The binder covers a surface of translation initiation factor IF-3 that runs from a loop near the start of the chain, across several strands and their connecting loops, and onto a long helix. Hydrophobic side chains lie there among charged and polar ones. The binder is a 68-residue minibinder with two helices. All structures and binding outcomes here come from computation, and none has been measured.

Target sequence: MRRPFRAAPTPTKDGPRSNRDIRGVRDVQLIDDTGANRGVVSFFEALKIAEDAGLDLVEIAPNSEPPVCKILDYGRFRFLEQKKAAEARKKQRTIEIKEIKLRPGIDKHDYDVKMKAMLGFFEEGDKVKVTLRFRGREMAHQDLGVKVLERVKADLVEQAKVESDWQLEGRQMVMVLAPR

Starting binder sequence: DILERMGFTYFIIEELEETIARVEEEIRQGPSGKLEKLLRQLRRELEEANERYEELYEELERERRAQQ

Predicted structure:
Amino acid sequence: MRRPFRAAPTPTKDGPRSNRDIRGVRDVQLIDDTGANRGVVSFFEALKIAEDAGLDLVEIAPNSEPPVCKILDYGRFRFLEQKKAAEARKKQRTIEIKEIKLRPGIDKHDYDVKMKAMLGFFEEGDKVKVTLRFRGREMAHQDLGVKVLERVKADLVEQAKVESDWQLEGRQMVMVLAPR
Amino acid sequence: DILERMGFTYFIIEELEETIARVEEEIRQGPSGKLEKLLRQLRRELEEANERYEELYEELERERRAQQ
């Protein structure tokens, strides 16, 4: 039965331990900067070798006995990984619901512009809330609004699915489309 | 942050794989009980790191679904 354990210290935010952050270790299995196995050496000898080479001592196998440490340029790695994480964070997207507003009497040009915008949103993984608002006497011609929304559904059948079909909400019809 | 933790785990996996390859070559050049013990320890650490990466990947996917 294993001891109740000590979870391997999960690297918290900073990743593996390095240099003098490696605490509680007397001896290490050392891999030097050329990749050569130097065997088991004292922690302080390993640290001195790394410092003399202008490099870092990094604990790559903390649960080994003794821990395995490797001499490498960890500062450059941390910089590159922080840069990758920042770039991935910029590219990581929250799914958004974009609103597209239509009129019952929308003309062909404006329809094509809105269609192109909706296609772009679906390519980004976003949902589209299609809102069609009636003004004044247009309320008497709700059939025109239905025709526009049914045309939108038909024109987008390959790129989107109807998540919430149109419903009349006061003076507007609202429909939600999600990308396929 | 999950992405940062995945990046560090990926780094450790790569370094373990490189070190394992070097130790395997050393064993081919001259077998040693100490080298074989080291190899077993490194392989165990690599297995654990791969499992951690998979867990982080699954956690990331759950986060993405929760945002949809």
């Amino acid at each position: 039965m294993r001891r109740p354990f000590r979870a391997a210290p999960t690297p918290t935010k900073d990743g593996p331990r390095s240099n003098r952050d490696i605490r509680g270790v007397r001896d290490v299995q050392l891999i030097d900067d050329t990749g050569a196995n130097r065997g088991v050496v004292s922690f302080f000898e390993a640290l001195k070798i790394a410092e003399d080479a202008g490099l870092d001592l990094v604990e790559i196998a903390p649960n080994s006995e003794p821990p395995v440490c490797k001499i490498l340029d960890y500062g450059r790695f941390r910089f590159l990984e922080q840069k990758k994480a920042a770039e991935a964070r910029k590219k990581q997207r929250t799914i958004e619901i974009k609103e597209i507003k239509l009129r019952p009497g929308i003309d062909k040009h404006d329809y094509d512009v809105k269609m192109k915008a909706m296609l772009g949103f679906f390519e980004e993984g976003d949902k589209v809330k299609v809102t069609l608002r009636f003004r004044g006497r247009e309320m008497a011609h709700q059939d025109l609004g239905v025709k526009v929304l049914e045309r939108v559904k038909a024109d987008l059948v390959e790129q989107a699915k109807v998540e919430s079909d149109w419903q009349l909400e006061g003076r507007q019809m609202v429909m939600v489309l999600a990308p396929r | 942050d999950i992405l940062e933790r995945m990046g560090f785990t990926y780094f450790i996996i790569e370094e373990l794989e490189e070190t394992i390859a070097r130790v395997e070559e050393e064993i081919r050049q001259g077998p040693s009980g100490k080298l074989e013990k080291l190899l077993r320890q490194l392989r165990r650490e690599l297995e654990e790191a791969n499992e951690r990466y998979e867990e982080l990947y699954e956690e990331l996917e759950r986060e993405r679904r929760a945002q949809q």

At the start, F8, F11, I12, L16 and T19 of the binder's first helix rest against target residues that include P16, I31, I60, L72 and F77. Its second helix lies along the target's Q29, V68 and the stretch from A61 to E65. Each round makes substitutions in the baseline, the best binder so far, and is compared with it.

Round 1 changes E to Q at position 15, and the variant is predicted to bind better. The glutamate forms a salt bridge with the target's K70 and leans on L72. Glutamine keeps a hydrogen bond to K70, stays against L72 and also reaches I60. A neutral amide probably suits this partly hydrophobic spot better than a charge, especially as the binder's E18 already pairs with K70. This variant becomes the baseline.

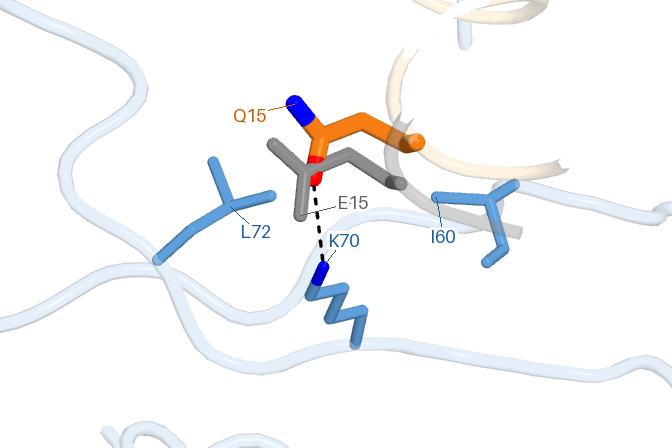
E to Q at position 15, with the old side chain in gray, the new one in orange and the target's I60, K70 and L72 in blue. Throughout, dashed lines are the polar contacts of just the one model drawn; the text counts only contacts that most of the models share.

Round 2 combines E to F at position 18, E to R at 26 and Q to N at 68, for a predicted loss. Phenylalanine only grazes the target's K70, where glutamate makes a salt bridge, and arginine gives up a hydrogen bond to the target's N37. Position 68 has no lasting contact either way. Either lost polar interaction could be responsible, and the baseline stays.

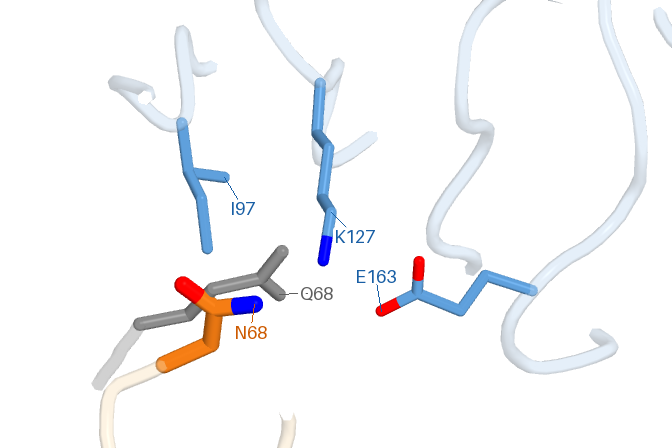
Q to N at position 68, with the old binder overlaid on the new pose and the target's I97, K127 and E163 drawn.

Round 3 changes R to A at position 5, T to K at 19 and R to K at 64, which is predicted to be severely damaging. The original side chains touch the target's K13, I31 and Q92, respectively, but the variant cannot be placed reliably. A long, charged lysine may fit poorly where threonine meets the hydrophobic I31, although this round cannot single it out.

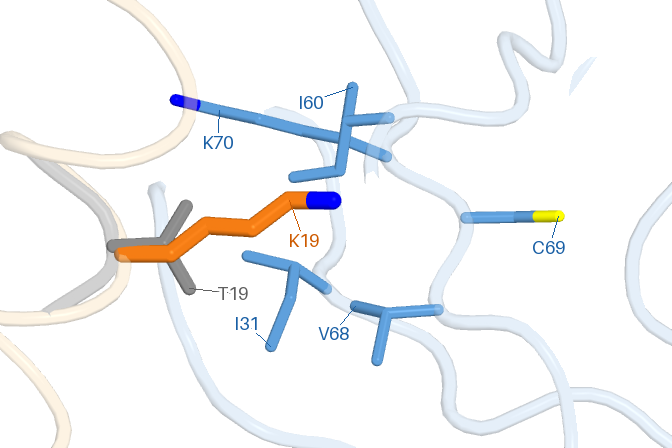
T to K at position 19, with the variant overlaid on the earlier pose beside the target's I31, I60, V68, C69 and K70.

In round 4, L to F at position 42 brings a large predicted loss. Leucine sits against the target's V68, and with phenylalanine the binder has no dependable placement. The likely reason is a close fit that cannot accommodate a rigid, larger ring.

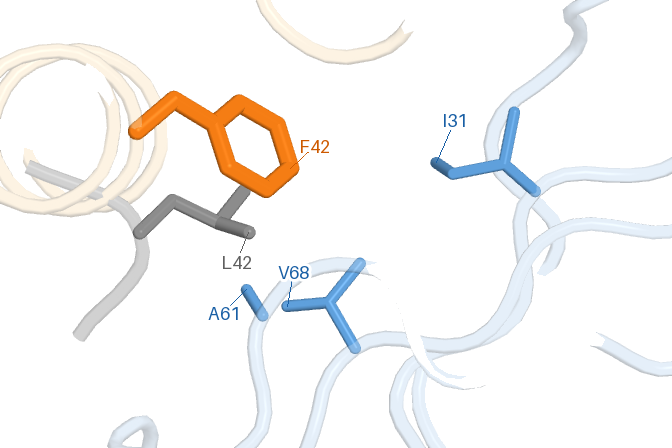
L to F at position 42, near the target's I31, A61 and V68.

Round 5 tries R to Q at position 5, which is predicted to be tolerated. Both side chains lie against the target's K13, so the positive charge seems dispensable. With no gain, the baseline is unchanged.

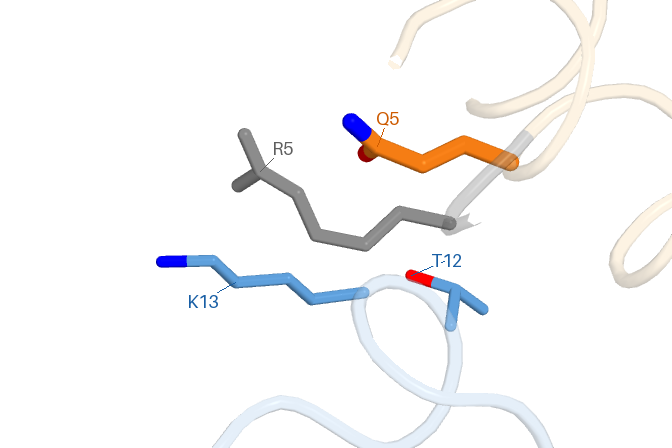
R to Q at position 5, beside the target's T12 and K13.

Round 6 makes L to F at position 3, R to Q at 5 and A to N at 49, and the set is predicted to improve binding. Leucine meets only R89 of the target helix, whereas phenylalanine spreads over A85, A88, R89 and Q92. Small alanines leave room for a ring, and the longer side chains offer it aliphatic surface. The substitution at 5 is neutral alone and position 49 stays clear of the target, so F3 is the likeliest contributor, though it is not tested by itself. All three enter the baseline.

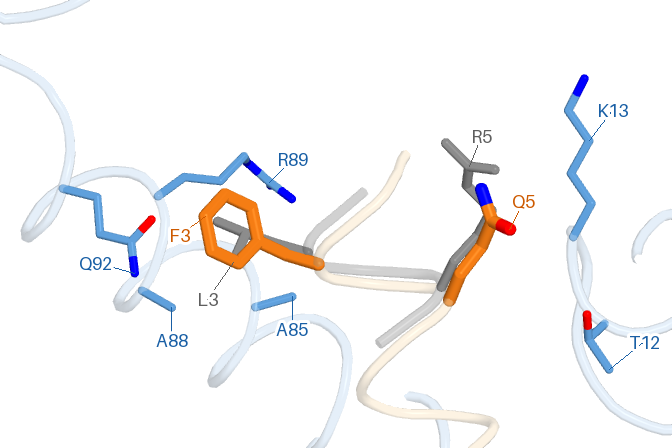
L to F at position 3 and R to Q at 5, with the target's T12, K13, A85, A88, R89 and Q92.

Round 7, F to M at position 11, is predicted to be advantageous. Phenylalanine contacts the target's L72, Y74 and F77, while methionine keeps F77 and turns to L80 and E81. The binder also settles differently. Its D1 gains a backbone hydrogen bond to the target's D14, and its E4 pairs with the target's R78, though it also comes near the like-charged D14. The binder's Q5 and Q15 lose touch with K13 and I60 on the target. A flexible hydrophobic chain may let the helix seat better overall, and M11 is carried forward.

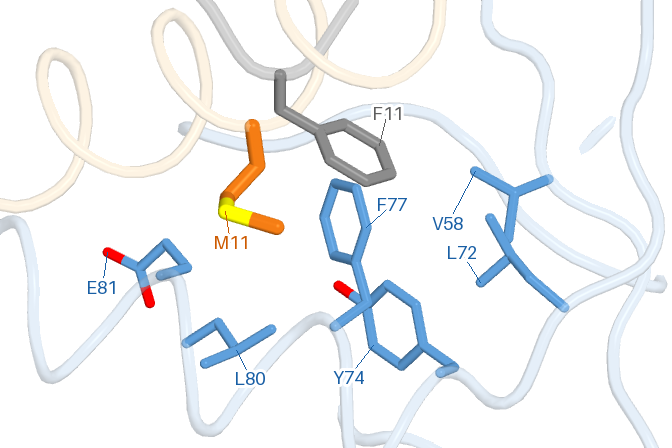
F to M at position 11, among the target's L72, Y74, F77, L80 and E81.

In round 8, E to A at position 45 leaves predicted binding about level. Alanine still touches the target's A61 but loses glutamate's hydrogen bonds to the backbone of N63 and S64. Meanwhile, the binder's T19 gains a hydrogen bond to the target's K70, and its L38 meets the target's N37. These may compensate, or the lost bonds may be worth little in competition with water. The baseline keeps E45.

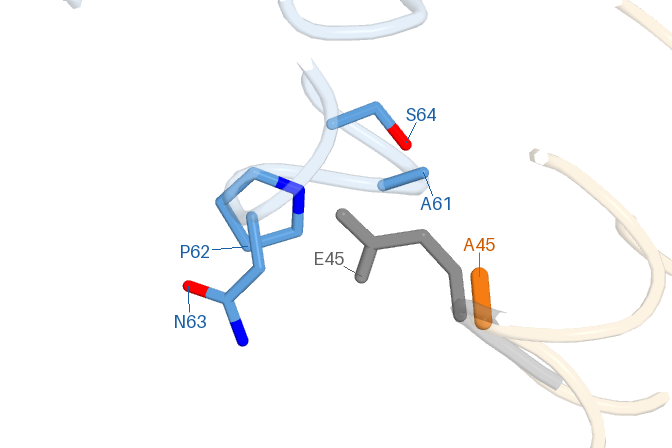
E to A at position 45, next to the target's A61, P62, N63 and S64.

Round 9 changes I to T at position 2, I to V at 12 and Q to A at 67, and the variant is predicted to bind far worse. Positions 2 and 67 make no persistent contact. Isoleucine 12 spans the target's P16, I60 and F77, but the shorter valine reaches only P16. An underfilled hydrophobic patch is a plausible cause, though the other substitutions could contribute.

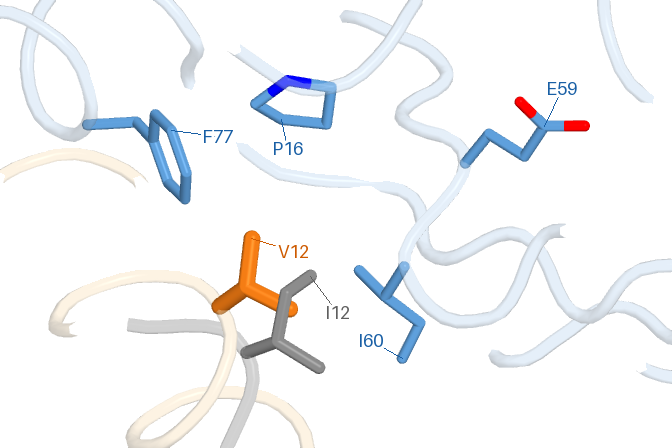
I to V at position 12, with the target's P16, E59, I60 and F77.

Round 10 brings together Q to D at position 5, R to N at 22 and R to K at 64, a set predicted to be tolerated but not adopted. Aspartate leaves the target's D14 and only brushes T12 and K13. Asparagine hydrogen bonds to the backbone of the target's G35 in place of T34, and lysine keeps the contact with Q92. This tolerance at positions 5 and 64 strengthens the suspicion against lysine 19 in round 3.

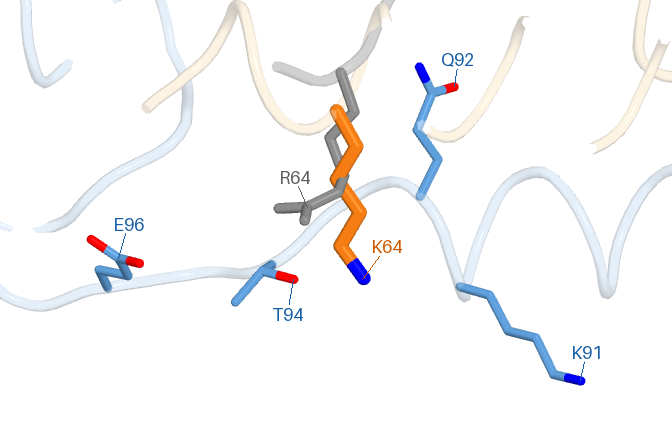
R to K at position 64, near the target's K91, Q92, T94 and E96.

In round 11, Q to A at position 67 is predicted to be neutral, and the baseline stands. Neither side chain engages the target. The loss in round 9 therefore probably arises at position 12 or 2, and the contacts point to 12.

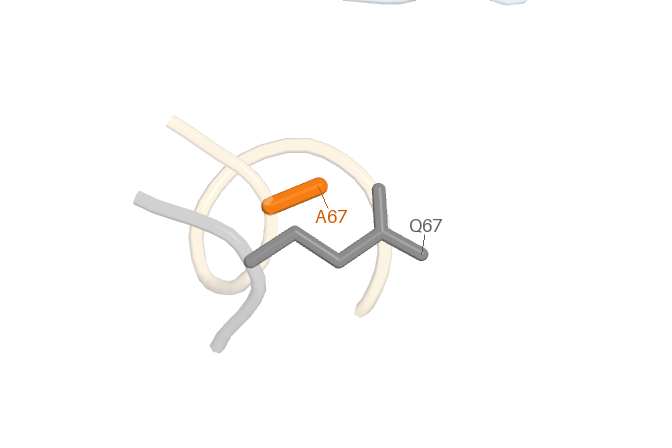
Q to A at position 67, with no target residue close enough to draw.

Round 12 changes L to Y at position 60 and is predicted to impair binding greatly. Leucine just skims the target's Q92, and tyrosine holds no contact. The binder's D1 also loses its hydrogen bond to the target's D14. The ring might disturb how the binder's two helices fit together, but the contacts do not explain so large a loss.

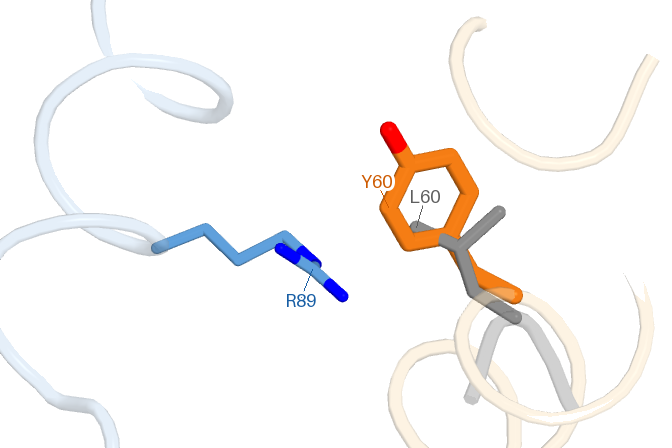
L to Y at position 60, with the old binder overlaid on the new pose and the target's R89 drawn.

Round 13, G to N at position 7, is predicted to be strongly damaging. Glycine lies just within reach of the target's E81, K84 and A85. Asparagine presses against E81 and A85, while the binder's F8 and I12 both lose the target's F77, and its D1 loses the bond to D14. Having no side chain here probably lets binder and target helices approach closely.

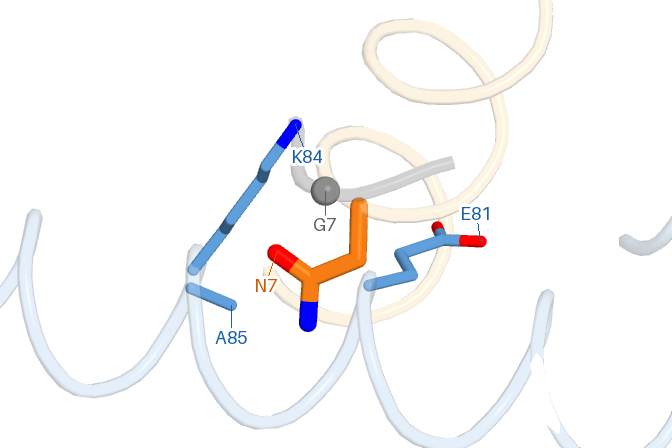
G to N at position 7, facing the target's E81, K84 and A85.

Round 14 makes G to L at position 7, K to S at 37 and L to F at 60, with a large predicted loss. Leucine meets the target's E81, the binder moves, and its F3 loses the target's Q92. Positions 37 and 60 give up faint contacts with the target's E65 and Q92. Bulk at 7 and a ring at 60 each echo an earlier loss, so either could be at fault.

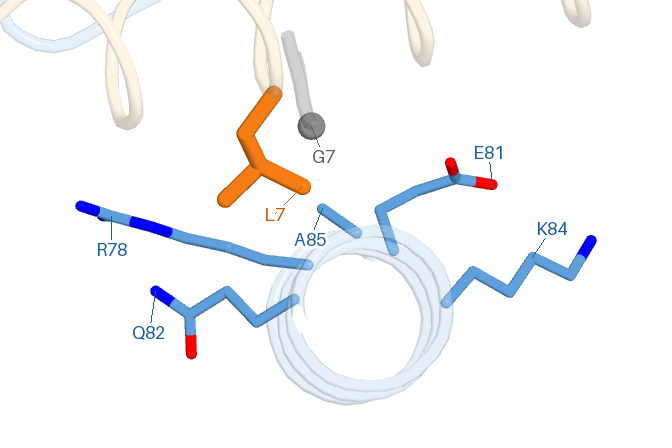
G to L at position 7, with the target's R78, E81, Q82, K84 and A85.

With D to Y at position 1, F to M at 8 and L to F at 38, the round 15 variant is predicted to bind much worse. Tyrosine forfeits aspartate's bond to the target's D14 and its salt bridge with R89. Phenylalanine 8 nestles between the target's T12 to P16 loop and F77, R78 and E81 of its helix, whereas methionine retains only D14, G15 and E81. The ring at 38 extends from the target's Q29 to I31, N37 and V68, but any benefit is outweighed.

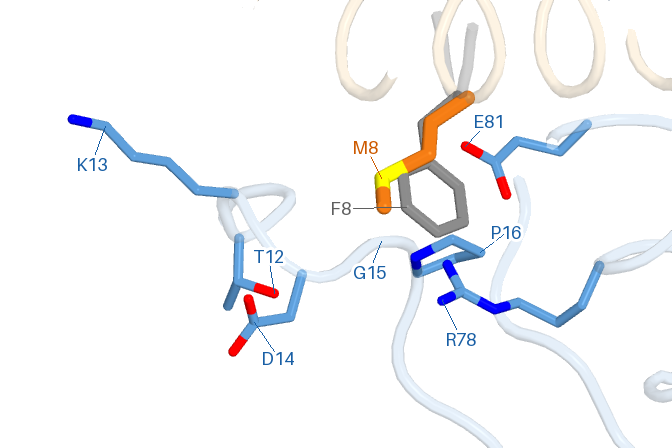
F to M at position 8, with the target's D14, G15, P16, R78 and E81.

Round 16 changes E to Y at position 4, F to R at 8 and L to V at 42, and the predicted loss is large. Tyrosine removes unfavorable proximity to the target's D14 and E81 and hydrogen bonds to E81, but sacrifices the salt bridge with R78. Arginine keeps only the target's G15, P16 and E81, and valine scarcely reaches V68. Thinner hydrophobic contact at both sites may matter, though the effects cannot be separated.

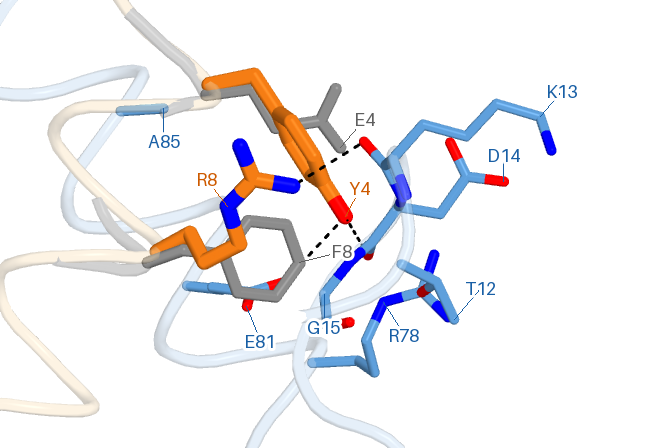
F to R at position 8 and E to Y at 4, with the old binder overlaid on the new pose near the target's D14, G15, R78 and E81.

Round 17 combines D to R at position 1, Y to F at 10 and L to A at 42, which is predicted to impair binding severely. Arginine forms a salt bridge with the target's D14, replacing aspartate's bridge to R89, and the binder's E4 loses its pairing with the target's R78. Either ring at 10 rests on the target's K84. Alanine loses the target's V68 altogether. With rounds 4 and 16, this suggests that position 42 needs leucine's size, though neither smaller residue is tried alone.

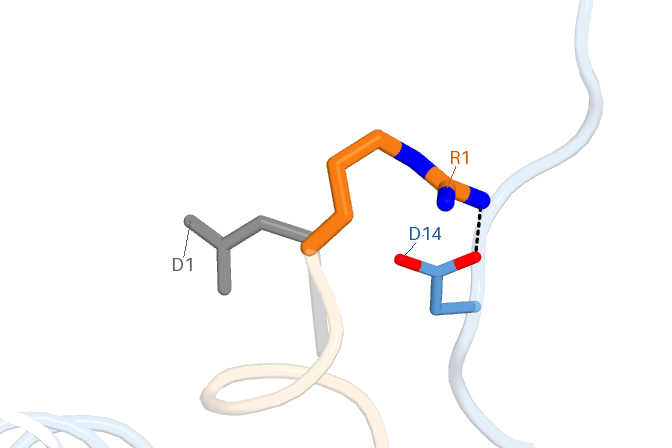
D to R at position 1, with the old binder overlaid on the new pose beside the target's D14.

In round 18, F to L at position 8 is predicted to be damaging. Leucine keeps the target's G15, R78 and E81 but loses T12, D14, P16 and F77, and the binder's D1 and Q5 also part from D14. Like methionine and arginine, it appears unable to bridge loop and helix as the broad ring does. The baseline keeps F8.

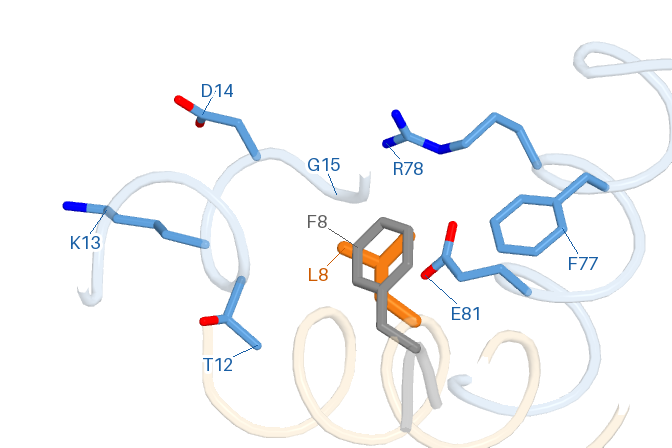
F to L at position 8, with the target's T12, D14, G15, F77, R78 and E81.

The best design is thus the baseline reached in round 7. It carries F3, Q5, M11, Q15 and N49, has a confidently modelled interface and is predicted to bind far better than the starting binder.

Final binder sequence: DIFEQMGFTYMIIEQLEETIARVEEEIRQGPSGKLEKLLRQLRRELEENNERYEELYEELERERRAQQ

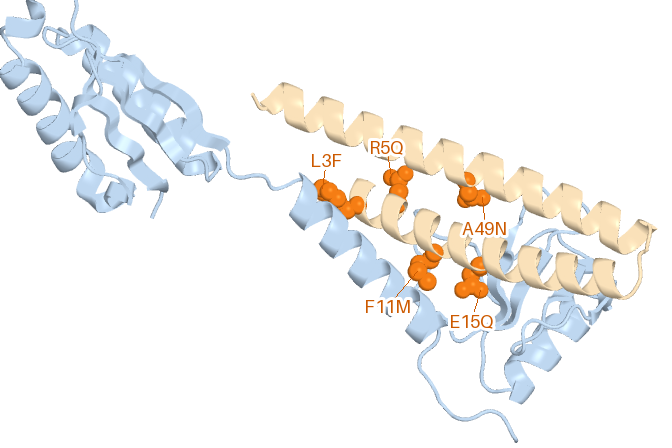
The final complex, with the target in pale blue, the binder in pale orange and the side chains that differ from the start as orange spheres.

Against this target, the predictions favor a closely fitted hydrophobic face on the binder's first helix. That means phenylalanine at 8 between the target's loop and helix, flexible methionine at 11 against F77 and L80, and probably isoleucine at 12 and a ring at 3. Glycine at 7 appears to allow the close approach. Near the target's K70, they favor neutral glutamine at 15, probably with glutamate retained at 18. On the second helix, they favor leucine at 42 against the target's V68, and leucine at 60 for less clear reasons. Binder positions 5, 22, 45, 64 and 67 accept some change. The predictions argue against bulk at 7, rings at 42 or 60 and losing the ring at 8. On weaker evidence from combined substitutions, they also discourage lysine at 19, shorter side chains at 12 or 42 and removing the acids at 1 and 4.